# Single changes in a nanobody modelled against maltose O-acetyltransferase

A lysine, set in a loop between a threonine and a serine, marks the site addressed here on maltose O-acetyltransferase from Bacteroidales. The same loop continues through a phenylalanine and a proline, and neighbouring loops and strands complete the surface.

Target sequence: MGRNCQISWRAVIDRANPKGIHIGDNTRIALEALIIAHDYSRGTHMWCDTYIGHHCVIGGRAIILPGVTLGNHVFVGAGSVVTKSFPDNCLIAGNPARIIRTGIEISDKTQIIKSGELIKNRASVQ

The binder is a 123-residue nanobody with this starting sequence: EVQLVESGGGLVQPGGSLRLSCAASGFTFSLYIMSWVRQAPGKGLEWIGLIISSGTTKYNPSLKSLVTISRDNSKNTLYLQMNSLRAEDTATYYCARQNPTSLDDGVDGLDYWGQGTTVTVSS

Computed backbone of the complex, before any changes:
């Protein structure tokens, strides 16, 4: 667990594999977010390492699936389901989560201070 | 045009080490997750790992002790360091860029691939 983190008491950080949870400095984990570092898939029982970088915000009720690596300055929108790794400086949202904005920056107080650029996606969310 | 060009392959003795490079162009390298993948002769694709621009890596658990992925964003270059090489590490090694819209971290999530560089480990 990094320095200056703001972890909601109602957040659920993996209780089966707590050593597999890696959270950087100045990161906020909001109400009812779920951060998982094990995979109970039938036939396989795997301990994972799940990484959340520095200056991140994990929105309320967001789910971070096991083995995901999030970069620094990543904002995860409320209610998102993060199924894969994402680079630094992005806002992601949805189920499954997708990049909405790039080039964001988040302050030590977990506030967006650079909005970055909106990703232009076609309406073909196939 | 997105281009990825691997180099550094060749013949190496068992127990040896090798560093592969991948030169990237045609996109903003520092914004992308990059991966290495390999394919042994007659085998399927094996995902090696990924690296985000800040340097955090995720590896295939079966290869974690054998490889180190790094990047130099100022040079648009991705690296794969391999140590204690064995005959089973003989493969074509590919540099690939993660598709930002993909659903997973693995091989199916990669949109642009290099041509590959061949590593042969023989006694």
């Amino acid at each position: 667990m990094g320095r200056n983190c703001q972890i909601s008491w109602r957040a659920v950080i993996d209780r089966a594999n707590p050593k597999g949870i890696h959270i950087g400095d100045n990161t906020r984990i909001a109400l009812e977010a779920l951060i998982i570092a094990h995979d109970y898939s039938r036939g396989t029982h795997m301990w994972c390492d799940t990484y959340i970088g520095h200056h991140c915000v994990i929105g309320g009720r967001a789910i971070i699936l096991p083995g995901v690596t999030l970069g620094n300055h990543v904002f995860v929108g409320a209610g998102s389901v993060v199924t894969k790794s994402f680079p630094d400086n992005c806002l992601i949202a949805g189920n499954p989560a997708r990049i909405i904005r790039t080039g964001i920056e988040i302050s030590d107080k977990t506030q967006i201070i650079k909005s970055g650029e909106l990703i232009k996606n076609r309406a073909s969310v196939q | 045009e997105v281009q990825l060009v691997e180099s550094g392959g060749g013949l190496v003795q068992p127990g040896g080490s090798l560093r592969l490079s991948c030169a990237a162009s045609g996109f903003t390298f520092s914004l992308y997750i990059m991966s290495w993948v390999r394919q042994a002769p007659g085998k399927g694709l094996e995902w090696i790992g990924l690296i985000i621009s800040s340097g955090t890596t995720k590896y295939n658990p079966s290869l974690k002790s054998l490889v180190t992925i790094s990047r130099d964003n100022s040079k648009n270059t991705l690296y794969l360091q391999m140590n204690s090489l064995r005959a089973e590490d003989t493969a074509t090694y590919y540099c690939a860029r993660q598709n930002p819209t993909s659903l997973d971290d693995g091989v199916d999530g990669l949109d642009y691939w290099g041509q590959g560089t061949t590593v042969t480990v023989s006694s």

Residues are numbered sequentially along each chain, without an antibody scheme. All structures and outcomes are computed rather than measured, with each effect judged by comparing predicted interfaces. Each round makes one change to the reference, the best design up to that point, which is initially the starting sequence.

## Round 1: Ser102Tyr

Binder Ser102, in CDR3, only grazes target Lys84. With tyrosine in its place, predicted affinity is much lower, and serine stays. The variant cannot be placed on the target with confidence, so its contacts are unknown. A large ring may simply not fit so near the lysine's loop.

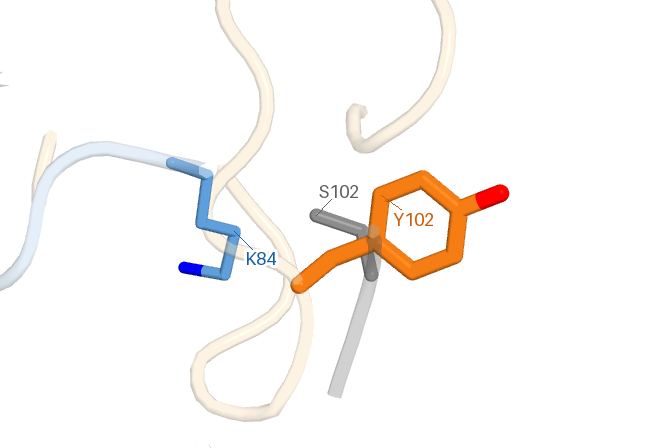
Ser102Tyr overlaid on the reference pose near target Lys84, with the old side chain in gray, the new one in orange and the target residue in blue. Throughout, dashed lines are the polar contacts of just the one model drawn; some don't hold up in repeat predictions, and the text doesn't count them.

## Round 2: Ile33Leu

In CDR1, binder Ile33 rests against target Ser85, Phe86 and Pro87. Its isomer leucine gives lower predicted affinity and is not kept. No reliable binding geometry emerges. Since size and hydrophobicity are conserved, the patch probably favours the shape of isoleucine, which branches closer to the backbone.

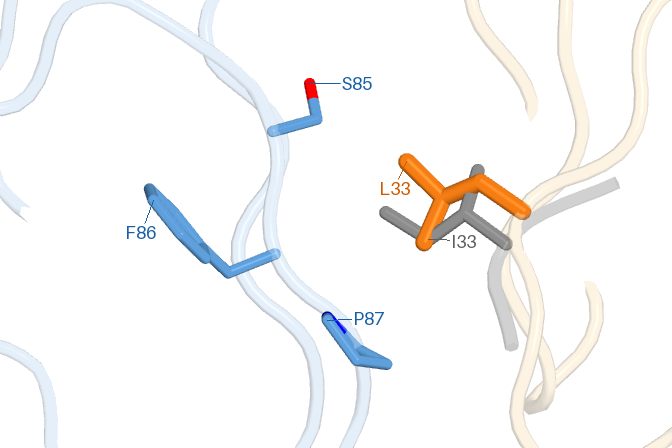
Ile33Leu beside target Ser85, Phe86 and Pro87.

## Round 3: Leu103Asn

Binder Leu103, in CDR3, lies against target Pro96 and hydrogen-bonds through its backbone to target Thr83. Predicted affinity is about the same with asparagine, and the reference keeps leucine. Asn103 still meets Pro96 and exchanges the Thr83 bond for one to target Arg98, so gain and loss may cancel.

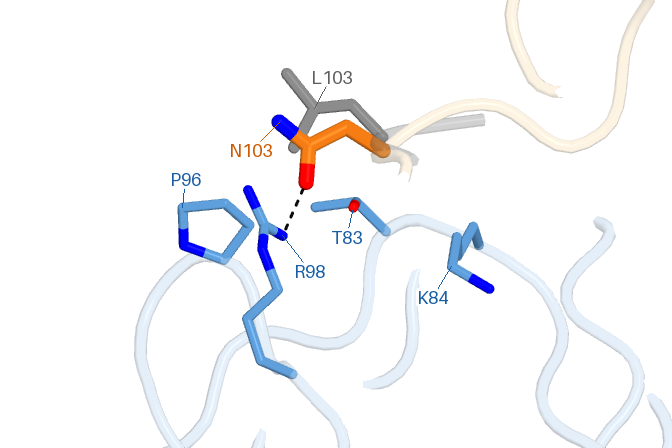
Leu103Asn with target Thr83, Lys84, Pro96 and Arg98.

## Round 4: Asn99Tyr

This change puts tyrosine at binder Asn99, a CDR3 residue in marginal contact with target Lys84. Predicted affinity is far lower, and the change is dropped. The modelled complex is too uncertain to interpret, although a bulky ring could plausibly disturb the conformation of CDR3.

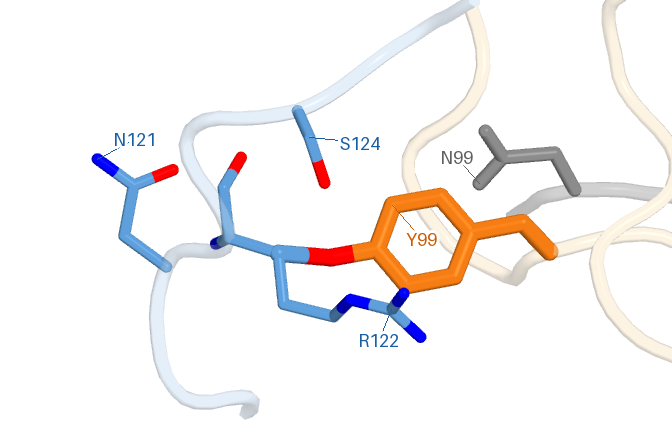
Asn99Tyr with target Asn121, Arg122 and Ser124.

## Round 5: Ile33Thr

Binder Ile33, which covers target Ser85, Phe86 and Pro87, becomes threonine. The result is a much lower predicted affinity, so isoleucine remains. The variant has no dependable placement. Threonine keeps the branching but is smaller and polar, which, taken with the leucine result, suggests that both shape and nonpolar bulk matter here.

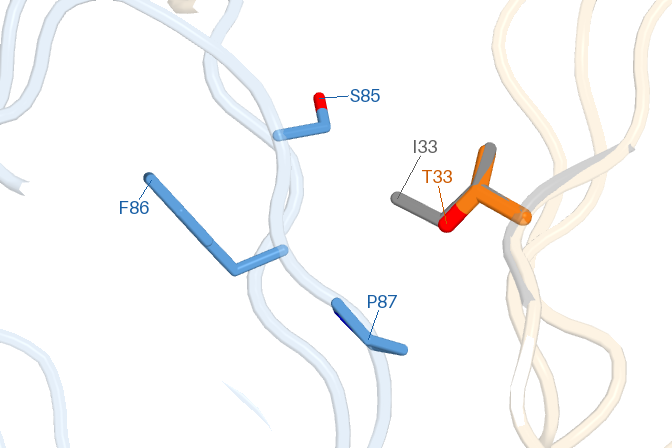
Ile33Thr overlaid on the reference pose, with target Ser85, Phe86 and Pro87.

## Round 6: Thr101Glu

Binder Thr101, in CDR3, makes no consistent contact with the target. With glutamate, predicted affinity is higher, and this variant becomes the reference. Glu101 forms salt bridges with target Arg98 and Arg122. The likely benefit is that a longer, negatively charged side chain reaches positive charges that threonine leaves unengaged.

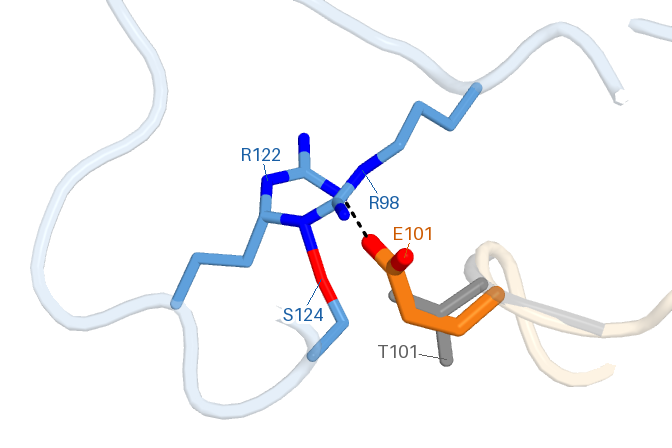
Thr101Glu with target Arg98, Arg122 and Ser124.

## Round 7: Thr56Ile

In CDR2, binder Thr56 sits against target Tyr51 and Thr69. Isoleucine makes predicted affinity much higher and is carried forward. Ile56 contacts target Tyr51 and Gly71, and binder Ile52 now extends its packing to target Pro87. Binder Ser53 loses its hydrogen bond to target Asp88, and binder Lys58 its packing against target Gly67. Nonpolar surface in place of a hydroxyl probably suits the tyrosine ring and the glycine well enough to outweigh those losses.

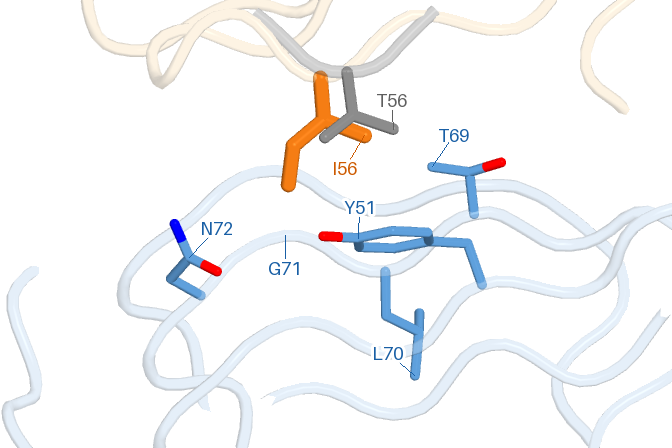
Thr56Ile with target Tyr51, Thr69, Leu70, Gly71 and Asn72.

## Round 8: Ser54His

Binder Ser54, in CDR2, hydrogen-bonds to target Asp88 through both backbone and side chain. Predicted affinity is lower for the histidine variant, leaving the reference as it is. His54 touches Asp88 and still bonds to it, but the backbone bond is gone. Binder Ser53 regains its Asp88 bond, while binder Ile56 loses contact with target Gly71. The larger ring seems to shift CDR2 from the seating that serine allows.

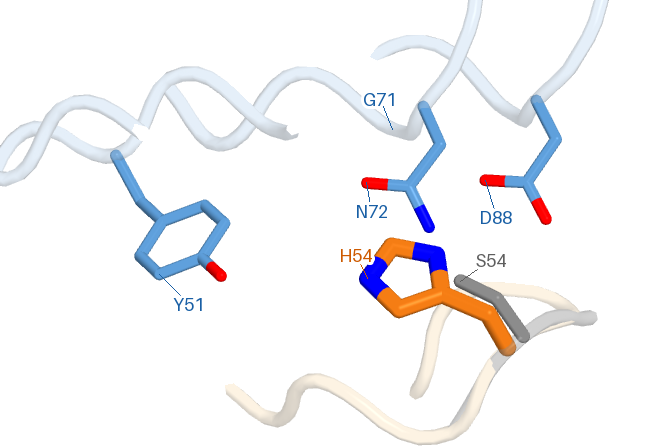
Ser54His with target Tyr51, Gly71, Asn72 and Asp88.

## Round 9: Asp104Glu

Binder Asp104, in CDR3, only brushes target Thr83 and Lys84. Lengthening it to glutamate yields higher predicted affinity and a new reference. Glu104 is just as peripheral, so its own contacts do not explain the gain. Nearby, binder Asn99 gains a backbone hydrogen bond to Lys84. Binder Gln98 trades its Lys84 bond for packing there and a bond to the backbone of target Ser85, while binder Ser102 loses packing against Lys84. The effect may be indirect, through a resettling of CDR3.

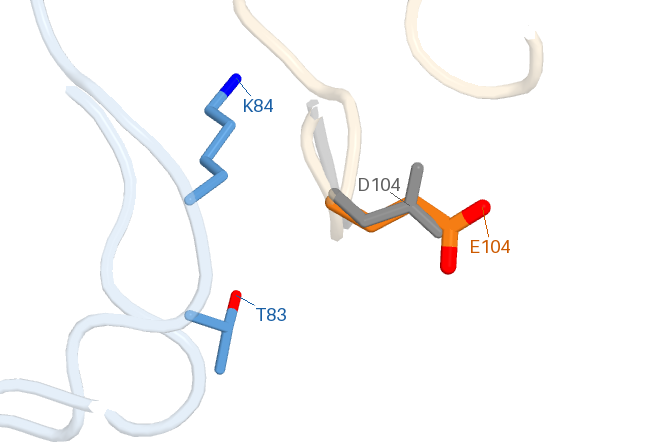
Asp104Glu beside target Thr83 and Lys84.

## Round 10: Ser102Glu

In the current reference, binder Ser102 hydrogen-bonds to target Lys84 through backbone and side chain. Glutamate here leaves predicted affinity far lower and is not adopted. Despite their opposite charges, Glu102 hardly meets Lys84. Binder Asn99 loses its backbone bond to that lysine, and binder Gln98 reverts from packing to a hydrogen bond with it. As with tyrosine, the likely problem is size at a position where the loops approach closely.

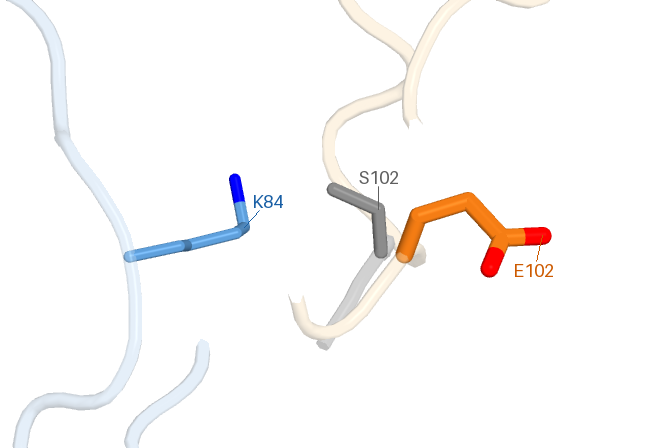
Ser102Glu beside target Lys84.

## Round 11: Ile52Val

Binder Ile52, in CDR2, spans target Thr69, Gly71 and Pro87. When it is shortened to valine, predicted affinity is lower, so isoleucine is retained. Val52 only skims target Thr69, Gly71, Phe86 and Asp88. Binder Ser53 gains a backbone bond to Asp88 and binder Ile56 reaches Thr69, but these apparently do not make up for the looser packing.

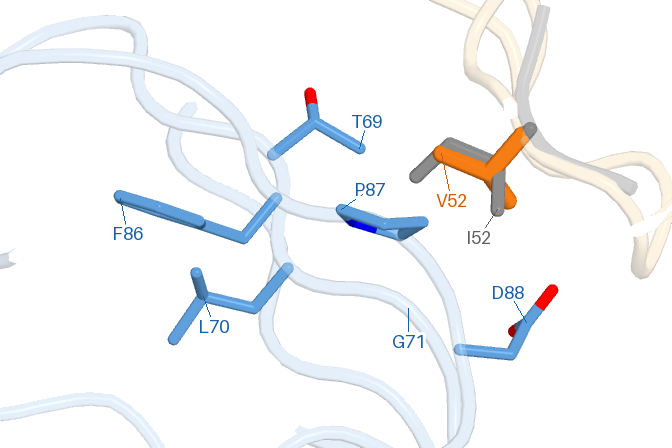
Ile52Val with target Thr69, Gly71, Phe86, Pro87 and Asp88.

## Round 12: Asp105Pro

Binder Asp105, in CDR3, lies along target Lys84 and Ser85 and hydrogen-bonds to both the backbone and the side chain of Ser85. Proline brings a much lower predicted affinity and is set aside. The prediction settles on no trustworthy complex. Proline's side chain cannot form those bonds, and its ring restricts the backbone; either could account for the loss.

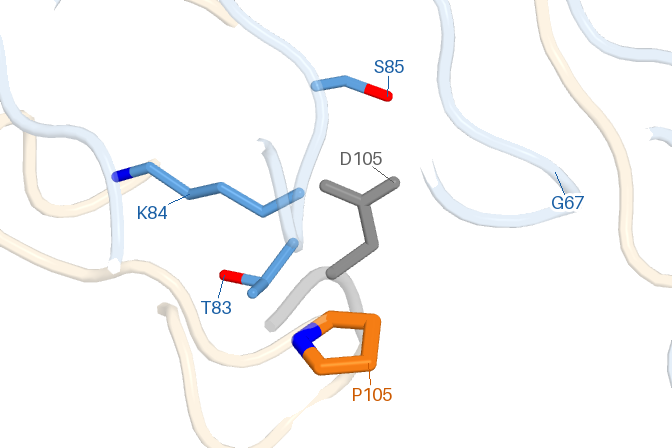
Asp105Pro overlaid on the reference pose, with target Gly67, Thr83, Lys84 and Ser85.

## Round 13: Leu103Glu

Glutamate replaces binder Leu103, which touches target Pro96 and bonds through its backbone to target Thr83. Predicted affinity is essentially unchanged, and leucine stays. Glu103 preserves both contacts. With nonpolar, neutral polar and acidic residues faring alike, side-chain chemistry appears to matter little here.

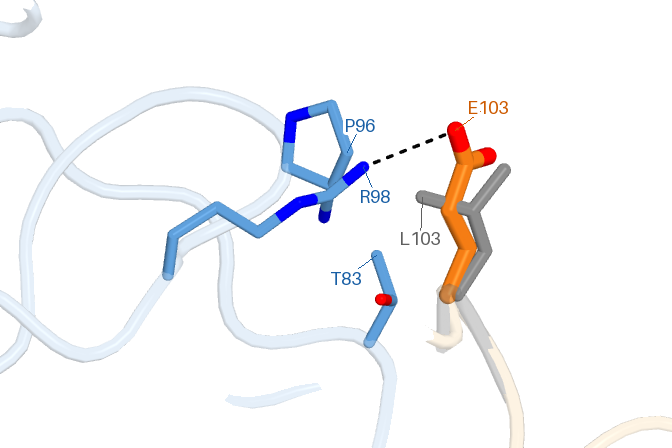
Leu103Glu with target Thr83, Pro96 and Arg98.

## Round 14: Lys58Asn

Binder Lys58, in CDR2, hydrogen-bonds to the backbone of target Gly67. The asparagine variant has higher predicted affinity and takes over as the reference. Asn58 keeps that bond, adds others to the target's Asp49 backbone and Thr69, and rests against target Tyr51. Binder Leu50 and Ile56 also gain contact with Thr69, although binder Gln98 loses its packing against target Lys84. A short amide that both donates and accepts hydrogen bonds probably matches this polar patch better than a long, flexible lysine.

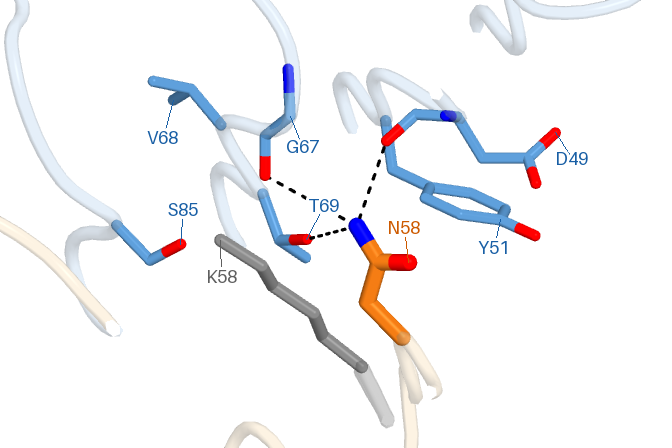
Lys58Asn with target Asp49, Tyr51, Gly67 and Thr69.

## Round 15: Leu50Arg

Binder Leu50, in CDR2, leans on target Thr69. Predicted affinity is much lower with arginine, and the reference stands. Arg50 hydrogen-bonds to the target's Gly67 backbone, Thr69 and Ser85, and also presses against Ser85. However, binder Ile56 loses contact with Thr69, and binder Leu103 loses its backbone bond to target Thr83. Accommodating a large, charged group within the interface likely costs more than the new bonds return.

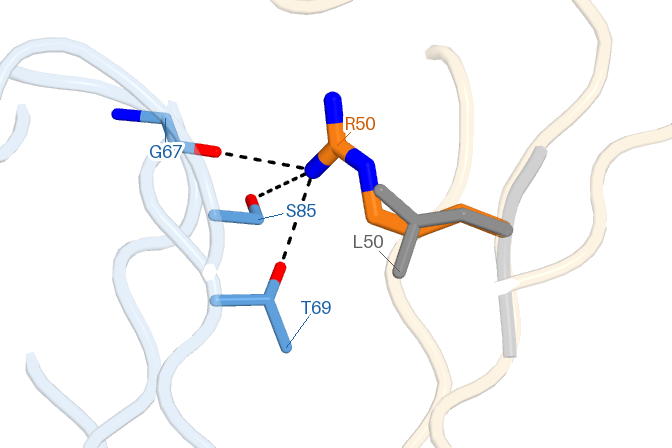
Leu50Arg with target Gly67, Thr69 and Ser85.

## Round 16: Ile52Tyr

Binder Ile52, in contact with target Thr69, Gly71 and Pro87, is enlarged to tyrosine. This leads to far lower predicted affinity, and isoleucine is kept. The variant's position on the target is uncertain. Together with the valine result, this suggests a space that valine underfills and tyrosine overfills.

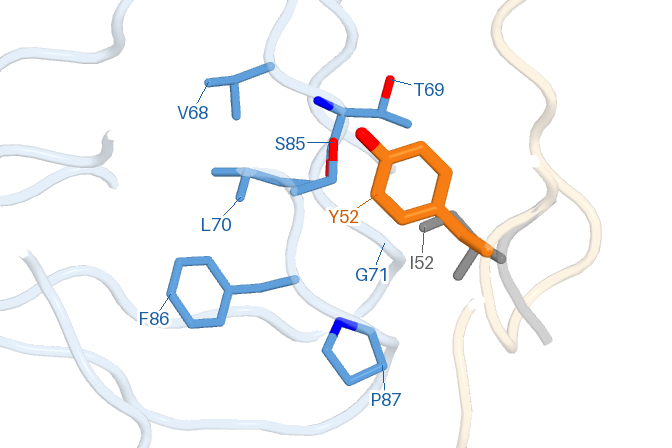
Ile52Tyr overlaid on the reference pose, with target Thr69, Gly71, Phe86 and Pro87.

## The best design of the series

The best design combines Thr56Ile, Lys58Asn, Thr101Glu and Asp104Glu. Its predicted affinity is much higher than that of the start, and its interface is modelled with confidence.

Final sequence: EVQLVESGGGLVQPGGSLRLSCAASGFTFSLYIMSWVRQAPGKGLEWIGLIISSGITNYNPSLKSLVTISRDNSKNTLYLQMNSLRAEDTATYYCARQNPESLEDGVDGLDYWGQGTTVTVSS

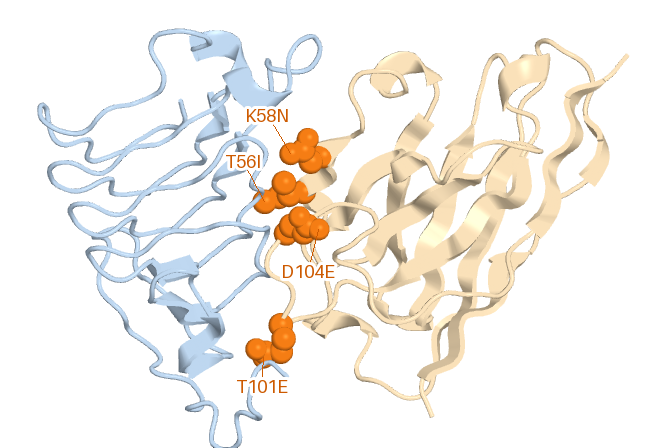
The whole final complex, with the target in pale blue, the binder in pale orange and the side chains that differ from the start as orange spheres.

## What this target wants from a binder

The predictions favour closely fitted aliphatic side chains across the target's Tyr51, Thr69, Gly71 and Ser85 to Pro87. Isoleucine is the best residue tried at binder positions 33, 52 and 56, with leucine alongside at 50. Around this core they favour short hydrogen-bonding residues: binder Ser54 for target Asn72 and Asp88, and binder Asn58 for target Thr69 and the Asp49 and Gly67 backbones. Binder framework residue Lys64 also forms a salt bridge with Asp49, though its contribution is untested.

CDR3 holds target Thr83 and Lys84 largely through its own backbone. Here the predictions favour compact residues at binder positions 99 and 102, aspartate at 105 for target Ser85, and glutamate at 101 for target Arg98 and Arg122. Glutamate is also preferred to aspartate at binder position 104, perhaps indirectly, while 103 accepts leucine, asparagine or glutamate.

The binder changes to avoid, by these predictions, are larger residues at 54, 99 or 102, arginine at 50, proline at 105, and even conservative replacements of the isoleucines at 33 and 52. New hydrogen bonds or complementary charges appear to help only where the side chain also fits.